The target is a polyketide cyclase from an unclassified Rhizobacter.

Target sequence: MLQDVRIVTTSIAVPWQVVYEFARQPSLLPQWASGLAAGIVEEDGRWFGDSPMGRVQIEMAPDNPYGVLDHDVTLPDGTVFSNPMRAVANGDGCELSFTVFRADGVDSAQFEKDCAHVAGDLQALKRLMESRAHR

Starting nanobody, numbered sequentially along the chain: QVQLVESGGGLVQAGGSLRLSCAASGSISGNNVMGWYRQAPGKQRELVAAINSGGSAEYADSVKGRFTISRDNAKNTVYLQMNSLKPGDTAVYYCNLEQWLGRIRATYWGQGTQVTVSS

Predicted starting complex, target first:
């Protein structure tokens, strides 16, 4: 059975490779991912962050030439959320996308809020990338 | 883990005022929504007012112009000023907090505080 879905996007006036290289680094997530502002640490090659959901593990897709920024978030109870995320070329810049599936039991108003908060994080990354490019 | 502690409920005569407070403690991100819901006997819980961390608020139509929500981000505390109270405002008022990690949402509720408006 198919879930409802929203692909949340933003256009970034920075080459997609630059955006990809920044966003794939777990150590840099606290600069733009609002749920990880308290920090992230590496332990034995694994990345952990203090979050609203407790201490979570973050696992990024391997380095790749396609702009794949997929990542898994593992909650303290062992639940895993997979997050498809992509950076692709948009002219001289980047089109960044994040796919949000509507889980069972989530009504439309809740789904819109969830998408809005993802959009907020993508806007933070956009602002960060564009401000660094003007330096 | 987040805990929400409400205060300020009580008995008041119609036309009176009450101010509710809710203090949040624990692992709270800077990007959250706090608010108040209420539930009268035999009715479903309904939104009263909500406010995001940037100060943008929304209200149920039944309370617009009478209730004001505000927040103190430094204290992670939300307030509900309830003026011109009516007997129909009688309910248990619940503090609510929602916060996100990407698309993942956590929702927290207080224990509730009784507001009773007598005629």
């Amino acid at each position: 059975m198919l879930q409802d879905v929203r692909i949340v996007t933003t256009s970034i006036a920075v080459p997609w490779q630059v955006v990809y290289e920044f966003a794939r680094q777990p150590s840099l997530l606290p600069q733009w991912a609002s749920g990880l502002a308290a920090g992230i640490v590496e332990e034995d090659g694994r990345w952990f962050g203090d979050s609203p959901m407790g201490r979570v593990q973050i696992e990024m897709a391997p380095d790749n030439p396609y702009g794949v920024l997929d990542h898994d978030v593992t909650l303290p109870d062992g639940t895993v959320f997979s997050n498809p995320m992509r950076a692709v070329a948009n002219g001289d810049g980047c089109e960044l996308s994040f796919t949000v599936f509507r889980a069972d039991g989530v009504d439309s108003a809740q789904f819109e809020k969830d998408c809005a908060h993802v959009a907020g994080d993508l806007q933070a990354l956009k602002r960060l990338m564009e401000s660094r490019a003007h330096r | 883990q987040v805990q929400l502690v409400e205060s300020g409920g009580g008995l008041v005569q119609a036309g009176g005022s009450l101010r509710l407070s809710c203090a949040a403690s624990g692992s709270i991100s800077g990007n959250n929504v706090m608010g108040w819901y209420r539930q009268a006997p035999g009715k479903q819980r309904e939104l009263v007012a909500a406010i995001n961390s940037g100060g943008s608020a929304e209200y149920a139509d039944s309370v617009k112009g009478r209730f004001t929500i505000s927040r103190d981000n430094a204290k992670n505390t939300v307030y509900l000023q309830m003026n011109s109270l009516k007997p129909g405002d009688t309910a248990v008022y619940y503090c609510n907090l929602e916060q996100w990690l990407g698309r993942i949402r956590a929702t927290y509720w207080g224990q509730g505080t009784q507001v009773t408006v007598s005629s």

Every structure and outcome here reflects a model's prediction of the interface, not a laboratory measurement.

## Mutant 1: R103W and R105E

For R103W with R105E, both in CDR3, the model expects binding to fall sharply. In the parent, R103 hydrogen-bonds to the target's N83 and S82 backbone and lies against its F81, F98 and V100, while R105 forms a salt bridge with target D114.

The mutant cannot be placed reliably on the target. Tryptophan may fit arginine's site poorly, and glutamate may be repelled by D114, but the two effects cannot be separated. The starting design remains the parent.

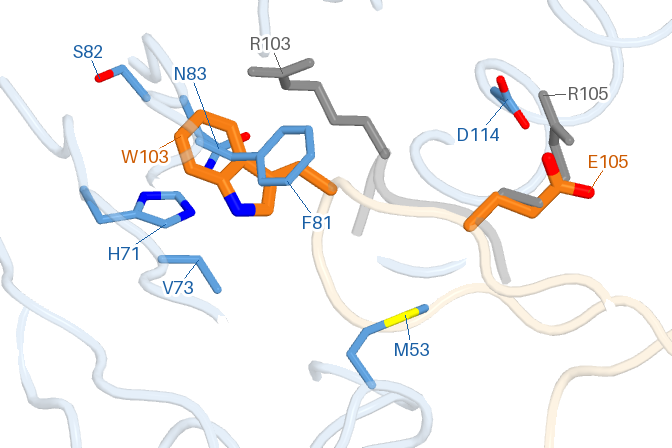
R103W and R105E are laid onto the parent's pose near target F81, S82, N83 and D114, with old side chains gray, new ones orange and target residues blue. The close-ups each come from a single predicted structure, whose polar contacts are dashed; the discussion ignores those that don't recur across predictions.

## Mutant 2: R105Q

The predicted outcome of R105Q is a loss of binding. Besides pairing with target D114, the parent's arginine rests against target Q110. Glutamine is shorter and neutral, so it may replace neither interaction well, although the modelled complex is too uncertain to show this. The parent keeps R105.

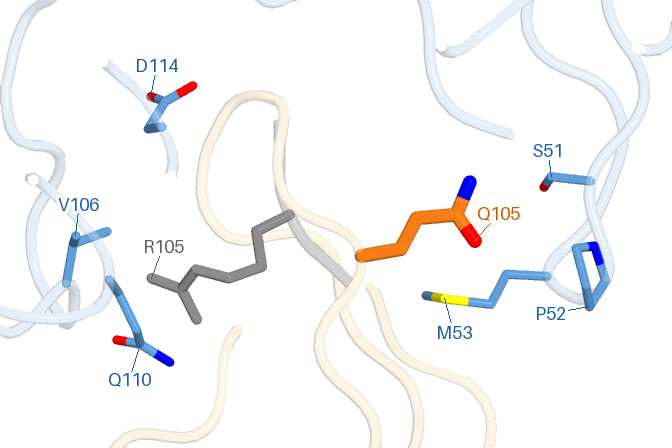
R105Q is shown with target M53, Q110 and D114.

## Mutant 3: N31R

Bearing N31R in CDR1, the nanobody is predicted to bind more strongly. The original asparagine hydrogen-bonds to target H117. Arginine lies against the target's H117 and S34, hydrogen-bonds to S34 and forms a salt bridge with D121 on a target helix. The gain probably comes from carrying a positive charge far enough to meet that aspartate. This mutant becomes the parent.

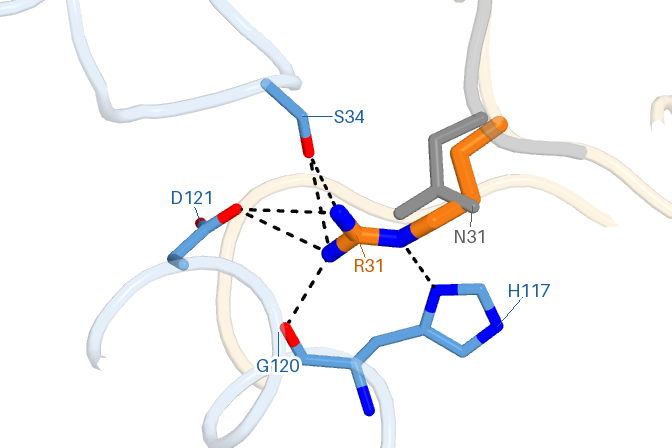
N31R is shown with target S34, H117, G120 and D121.

## Mutant 4: R103G

The model's verdict on R103G is reduced binding. Glycine gives up arginine's hydrogen bonds to the target strand at S82 and N83, and only grazes target F98 and V118. The salt bridge from binder E98 to target K113 also disappears. Removing the side chain may both vacate its site and loosen CDR3, so R103 stays.

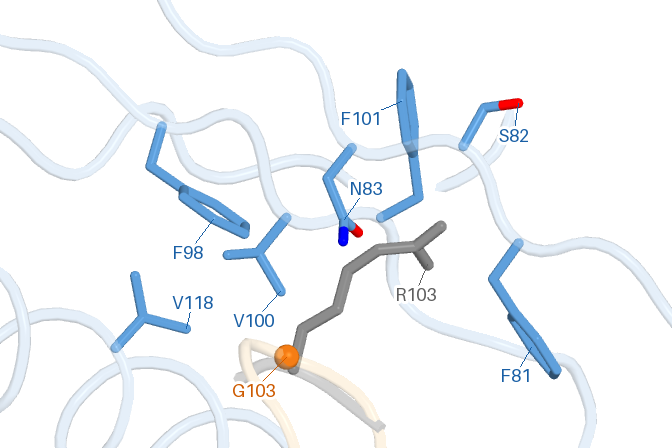
R103G is shown with target S82, N83, F98, V100 and V118.

## Mutant 5: I104V

The I104V mutant's predicted affinity sinks below the parent's. This CDR3 isoleucine sits on a hydrophobic patch formed by target M53, V73 and F81. Valine, one carbon smaller, still meets M53 and F81 but no longer reaches V73, and presumably buries less nonpolar surface. The mutation is dropped.

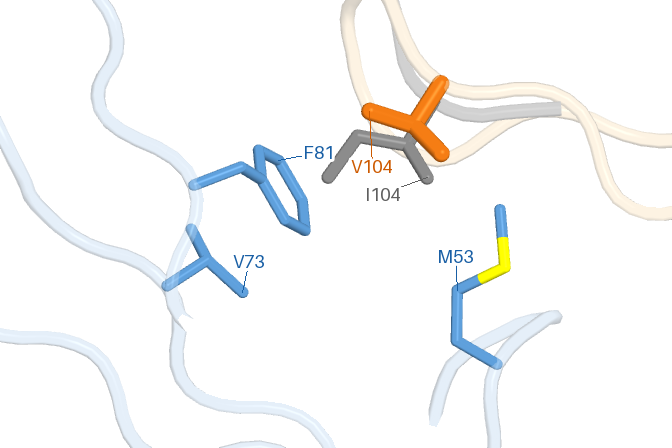
I104V is shown with target M53, V73 and F81.

## Mutant 6: R105K

Introduced into the parent, R105K produces a large loss in computed binding. Arginine's contacts with target Q110 and D114 give way to a complex with no dependable arrangement. Lysine is also positive, so charge alone does not appear to satisfy this position. Arginine's broad, flat end group may offer a fit that lysine's small amine cannot. The parent is unchanged.

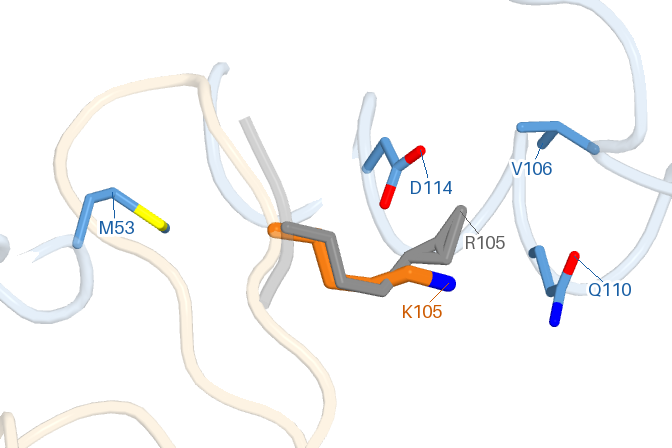
R105K is laid onto the parent's pose beside target Q110 and D114.

## Mutant 7: I104F and A106G

For I104F with A106G, both in CDR3, the model expects binding to fall. Phenylalanine keeps the contacts with target M53 and F81 and trades V73 for L75, while glycine loses most of alanine's contact with M53.

New contacts appear elsewhere: binder S27 with target P52, binder E98 with target Q110, and binder L101 with target F81. Added contacts evidently do not guarantee a better prediction. Either mutation could be responsible, and neither is kept.

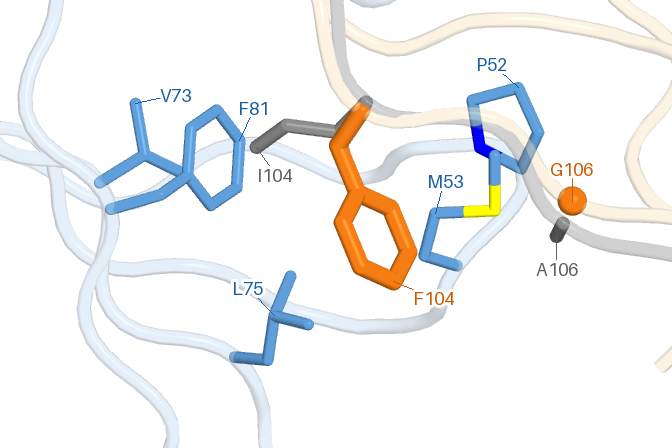
I104F and A106G are shown with target M53, V73, L75 and F81.

## Mutant 8: R31Y

The predicted outcome of R31Y is a severe loss of binding. The parent's arginine spans target S34, H117 and D121, whereas the tyrosine mutant has no well-defined binding mode. Tyrosine cannot form the salt bridge to D121, but the original asparagine lacked it too, so the rigid ring may also fit badly. R31 is retained.

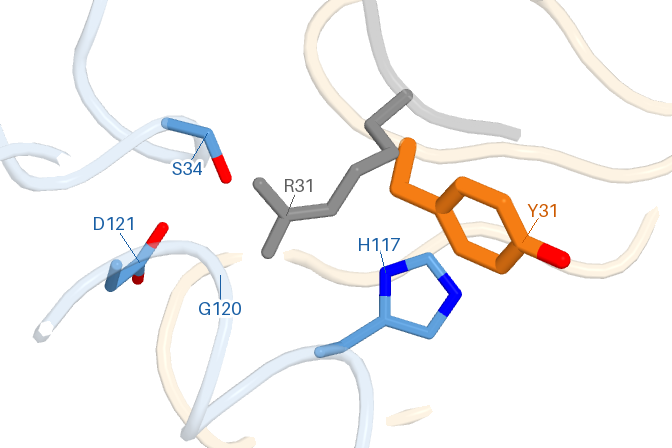
R31Y is laid onto the parent's pose near target S34, H117 and D121.

## Mutant 9: A106V

With A106V, the nanobody is expected to bind far less strongly. Alanine's methyl group rests on target M53, and the model finds no convincing placement for the valine mutant. There may be too little room for a branched side chain, even next to a hydrophobic partner. The parent keeps A106.

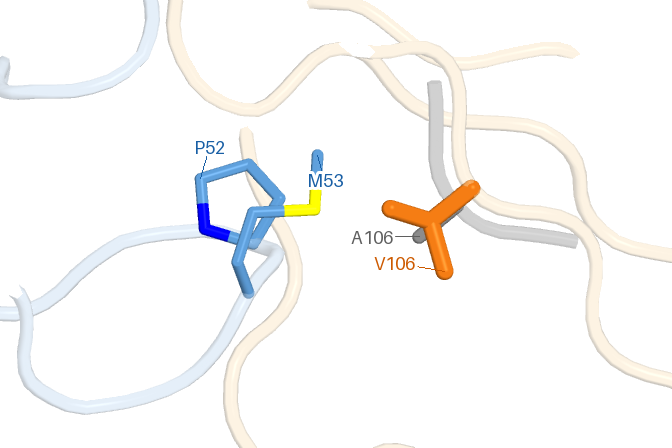
A106V is laid onto the parent's pose beside target P52 and M53.

## Mutant 10: S27N and Q99L

The computed verdict on S27N in CDR1 with Q99L in CDR3 is essentially unchanged binding. Serine only brushes target S51 and P52, whereas asparagine settles against P52 and hydrogen-bonds to the backbone of target D50. Leucine keeps glutamine's contact with P52 and adds target M53.

Other contacts shift both ways. Binder I104 gains target L75, for example, but binder R31 and W100 lose their packing against target H117 and K113, respectively. Gains and losses may cancel, and neither mutation is carried forward.

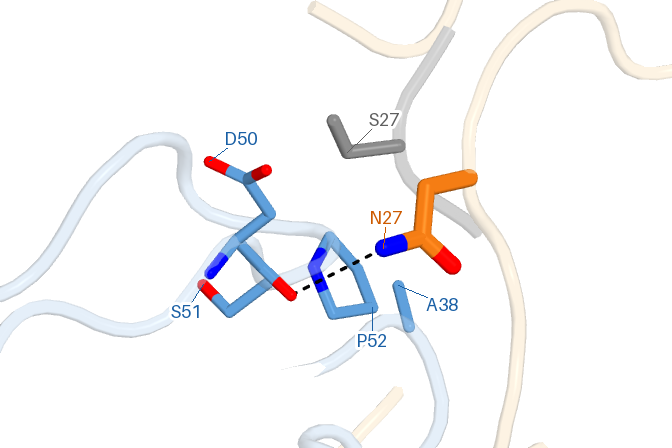
S27N is shown with target D50, S51 and P52.

## Mutant 11: S29I and I104L

With S29I in CDR1 and I104L in CDR3, predicted affinity rises above the parent's. Serine hardly reaches target P52, but isoleucine nestles among the target's loop residues G35, A38, S51 and P52. Leucine at 104 keeps target M53 and F81 and loses V73, and binder A106 slips off M53.

The newly covered loop surface is the likelier source of the gain, since losing V73 accompanied a worse prediction for I104V. Neither mutation is tested alone, however, and both enter the new parent.

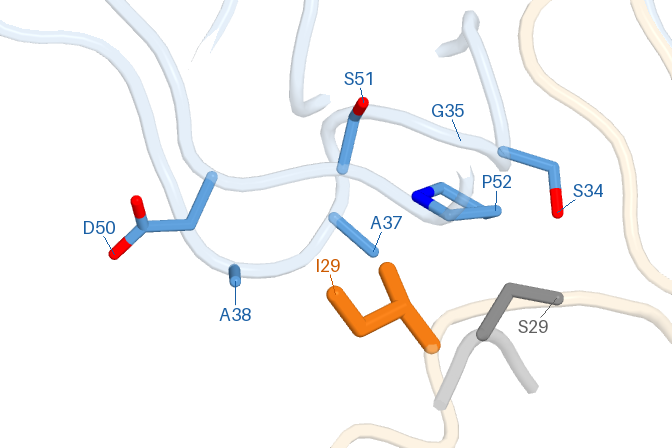
S29I is shown with target G35, A38, S51 and P52.

## Mutant 12: R105Y and Y108W

Introduced into the parent's CDR3, R105Y and Y108W produce a gain in modelled binding. Tyrosine at 105 stays against target Q110 without the salt bridge to D114. At 108, a hydrogen bond to the backbone of target P52 gives way to tryptophan packing against that proline. Binder I29 gains target A37, and binder A106 moves from P52 back to M53, which binder L104 leaves.

The salt bridge is therefore dispensable in this combination. Tyrosine may supply a large, flat surface that lysine and glutamine lack, and aromatic rings often pair well with proline. The credit cannot be divided, and the double mutant becomes the parent.

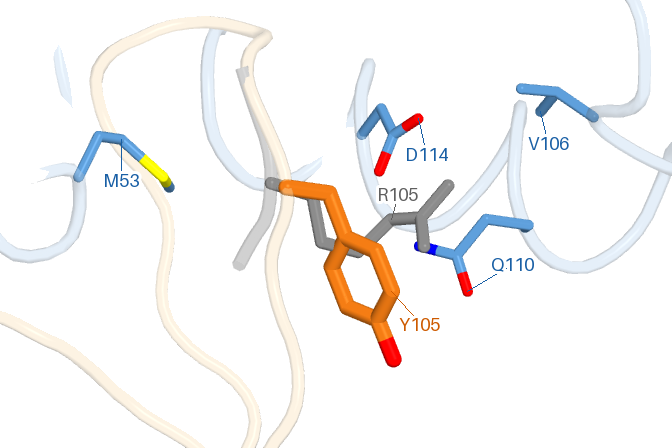
R105Y is shown with target M53, Q110 and D114.

## Mutant 13: W100L and L101W

For W100L with L101W, a swap of CDR3 neighbors, the model expects binding to fall steeply. The parent's W100 lies along the target helix at K113 and H117 and hydrogen-bonds to D114. Its L101 fits among target G35, L36, S51, M53 and V56.

The mutant's position on the target is unresolved. Leucine's side chain cannot donate a hydrogen bond, and tryptophan may overfill the site at 101, so either change could be harmful. Both are discarded.

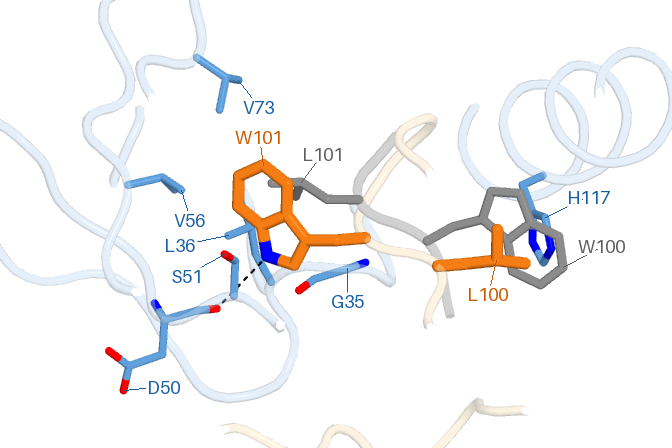
W100L and L101W are shown with target G35, L36, V56 and H117.

## Mutant 14: R31F

The predicted outcome of R31F is a large loss of binding. The parent's arginine now lies against target S34, H117 and G120, hydrogen-bonds to the H117 backbone and pairs with D121. The mutant yields no trustworthy complex. Phenylalanine offers neither charge nor side-chain hydrogen bonds and, like tyrosine, may have an unsuitable shape. R31 stays.

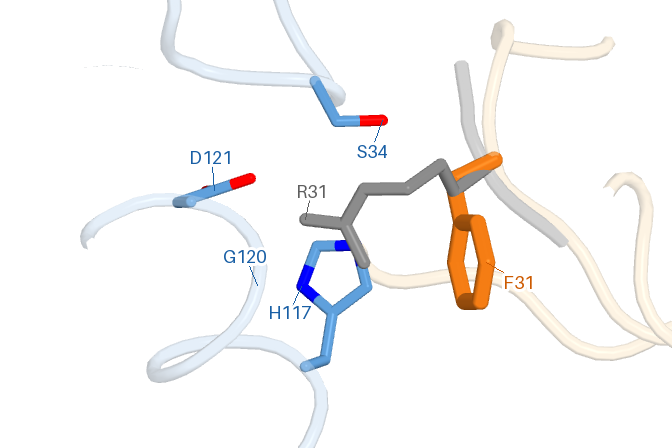
R31F is laid onto the parent's pose near target S34, H117, G120 and D121.

## Mutant 15: R31Q and G102T

Bearing R31Q in CDR1 and G102T in CDR3, the nanobody is predicted to bind much more weakly. In the parent, R31 pairs with target D121, and the backbone of G102 hydrogen-bonds to target H117. The mutant's contacts are too uncertain to read. Glutamine removes the charge, and threonine may crowd the helix or distort the loop, but their shares of the loss are unknown. Neither is adopted.

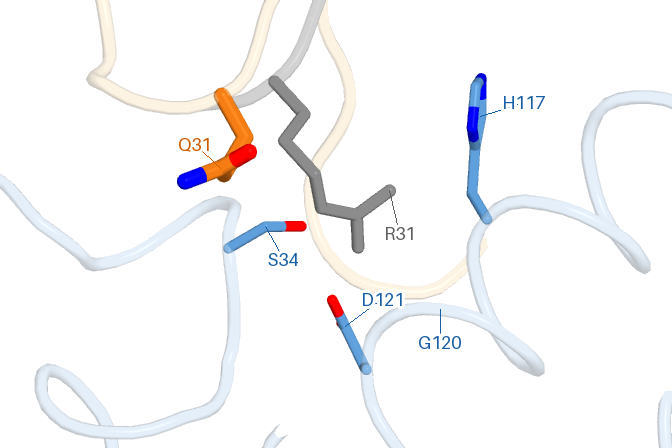
R31Q is shown with target S34, H117, G120 and D121.

## The resulting design

The best design is mutant 12, which carries S29I, N31R, I104L, R105Y and Y108W. Its interface is modelled with confidence, and its predicted binding is far better than that of the starting nanobody.

Final sequence: QVQLVESGGGLVQAGGSLRLSCAASGSIIGRNVMGWYRQAPGKQRELVAAINSGGSAEYADSVKGRFTISRDNAKNTVYLQMNSLKPGDTAVYYCNLEQWLGRLYATWWGQGTQVTVSS

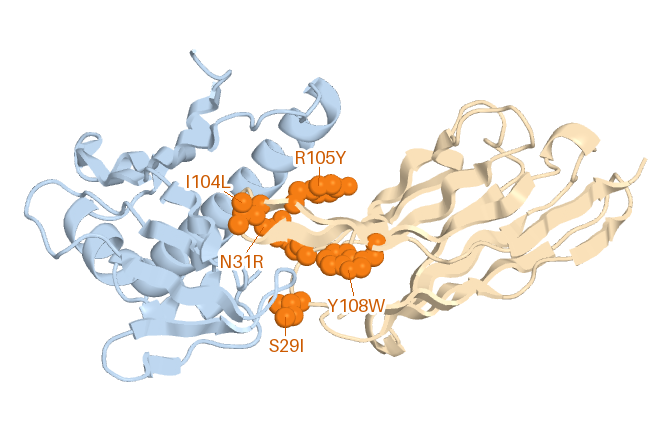
The whole final complex is shown with the target pale blue, the binder pale orange and the side chains that differ from the start as orange spheres.

## What the predictions favor

In CDR1, the predictions favor arginine at 31 reaching target D121, the only gain traced to a single mutation. They also appear to favor a hydrophobic side chain at 29, between the target loops that hold G35 and P52.

CDR3 carries most of the interface. The favored design keeps W100 and G102 against the target helix at H117, L101 among the nonpolar loop residues, and R103 hydrogen-bonded to target S82 and N83. It places a leucine-sized side chain at 104 on target F81, a small alanine at 106 on target M53, and aromatic rings at 105 and 108 on target Q110 and P52. Support for the choices at 29 and 100 to 102, for L104 and for the aromatic pair comes only from double mutants.

The single changes to avoid are tyrosine or phenylalanine at 31, glycine at 103, valine at 104 or 106, and lysine or glutamine at 105. Several of these look conservative, which suggests that the predictions favor a close match in side-chain reach and shape as well as suitable charge or hydrophobicity.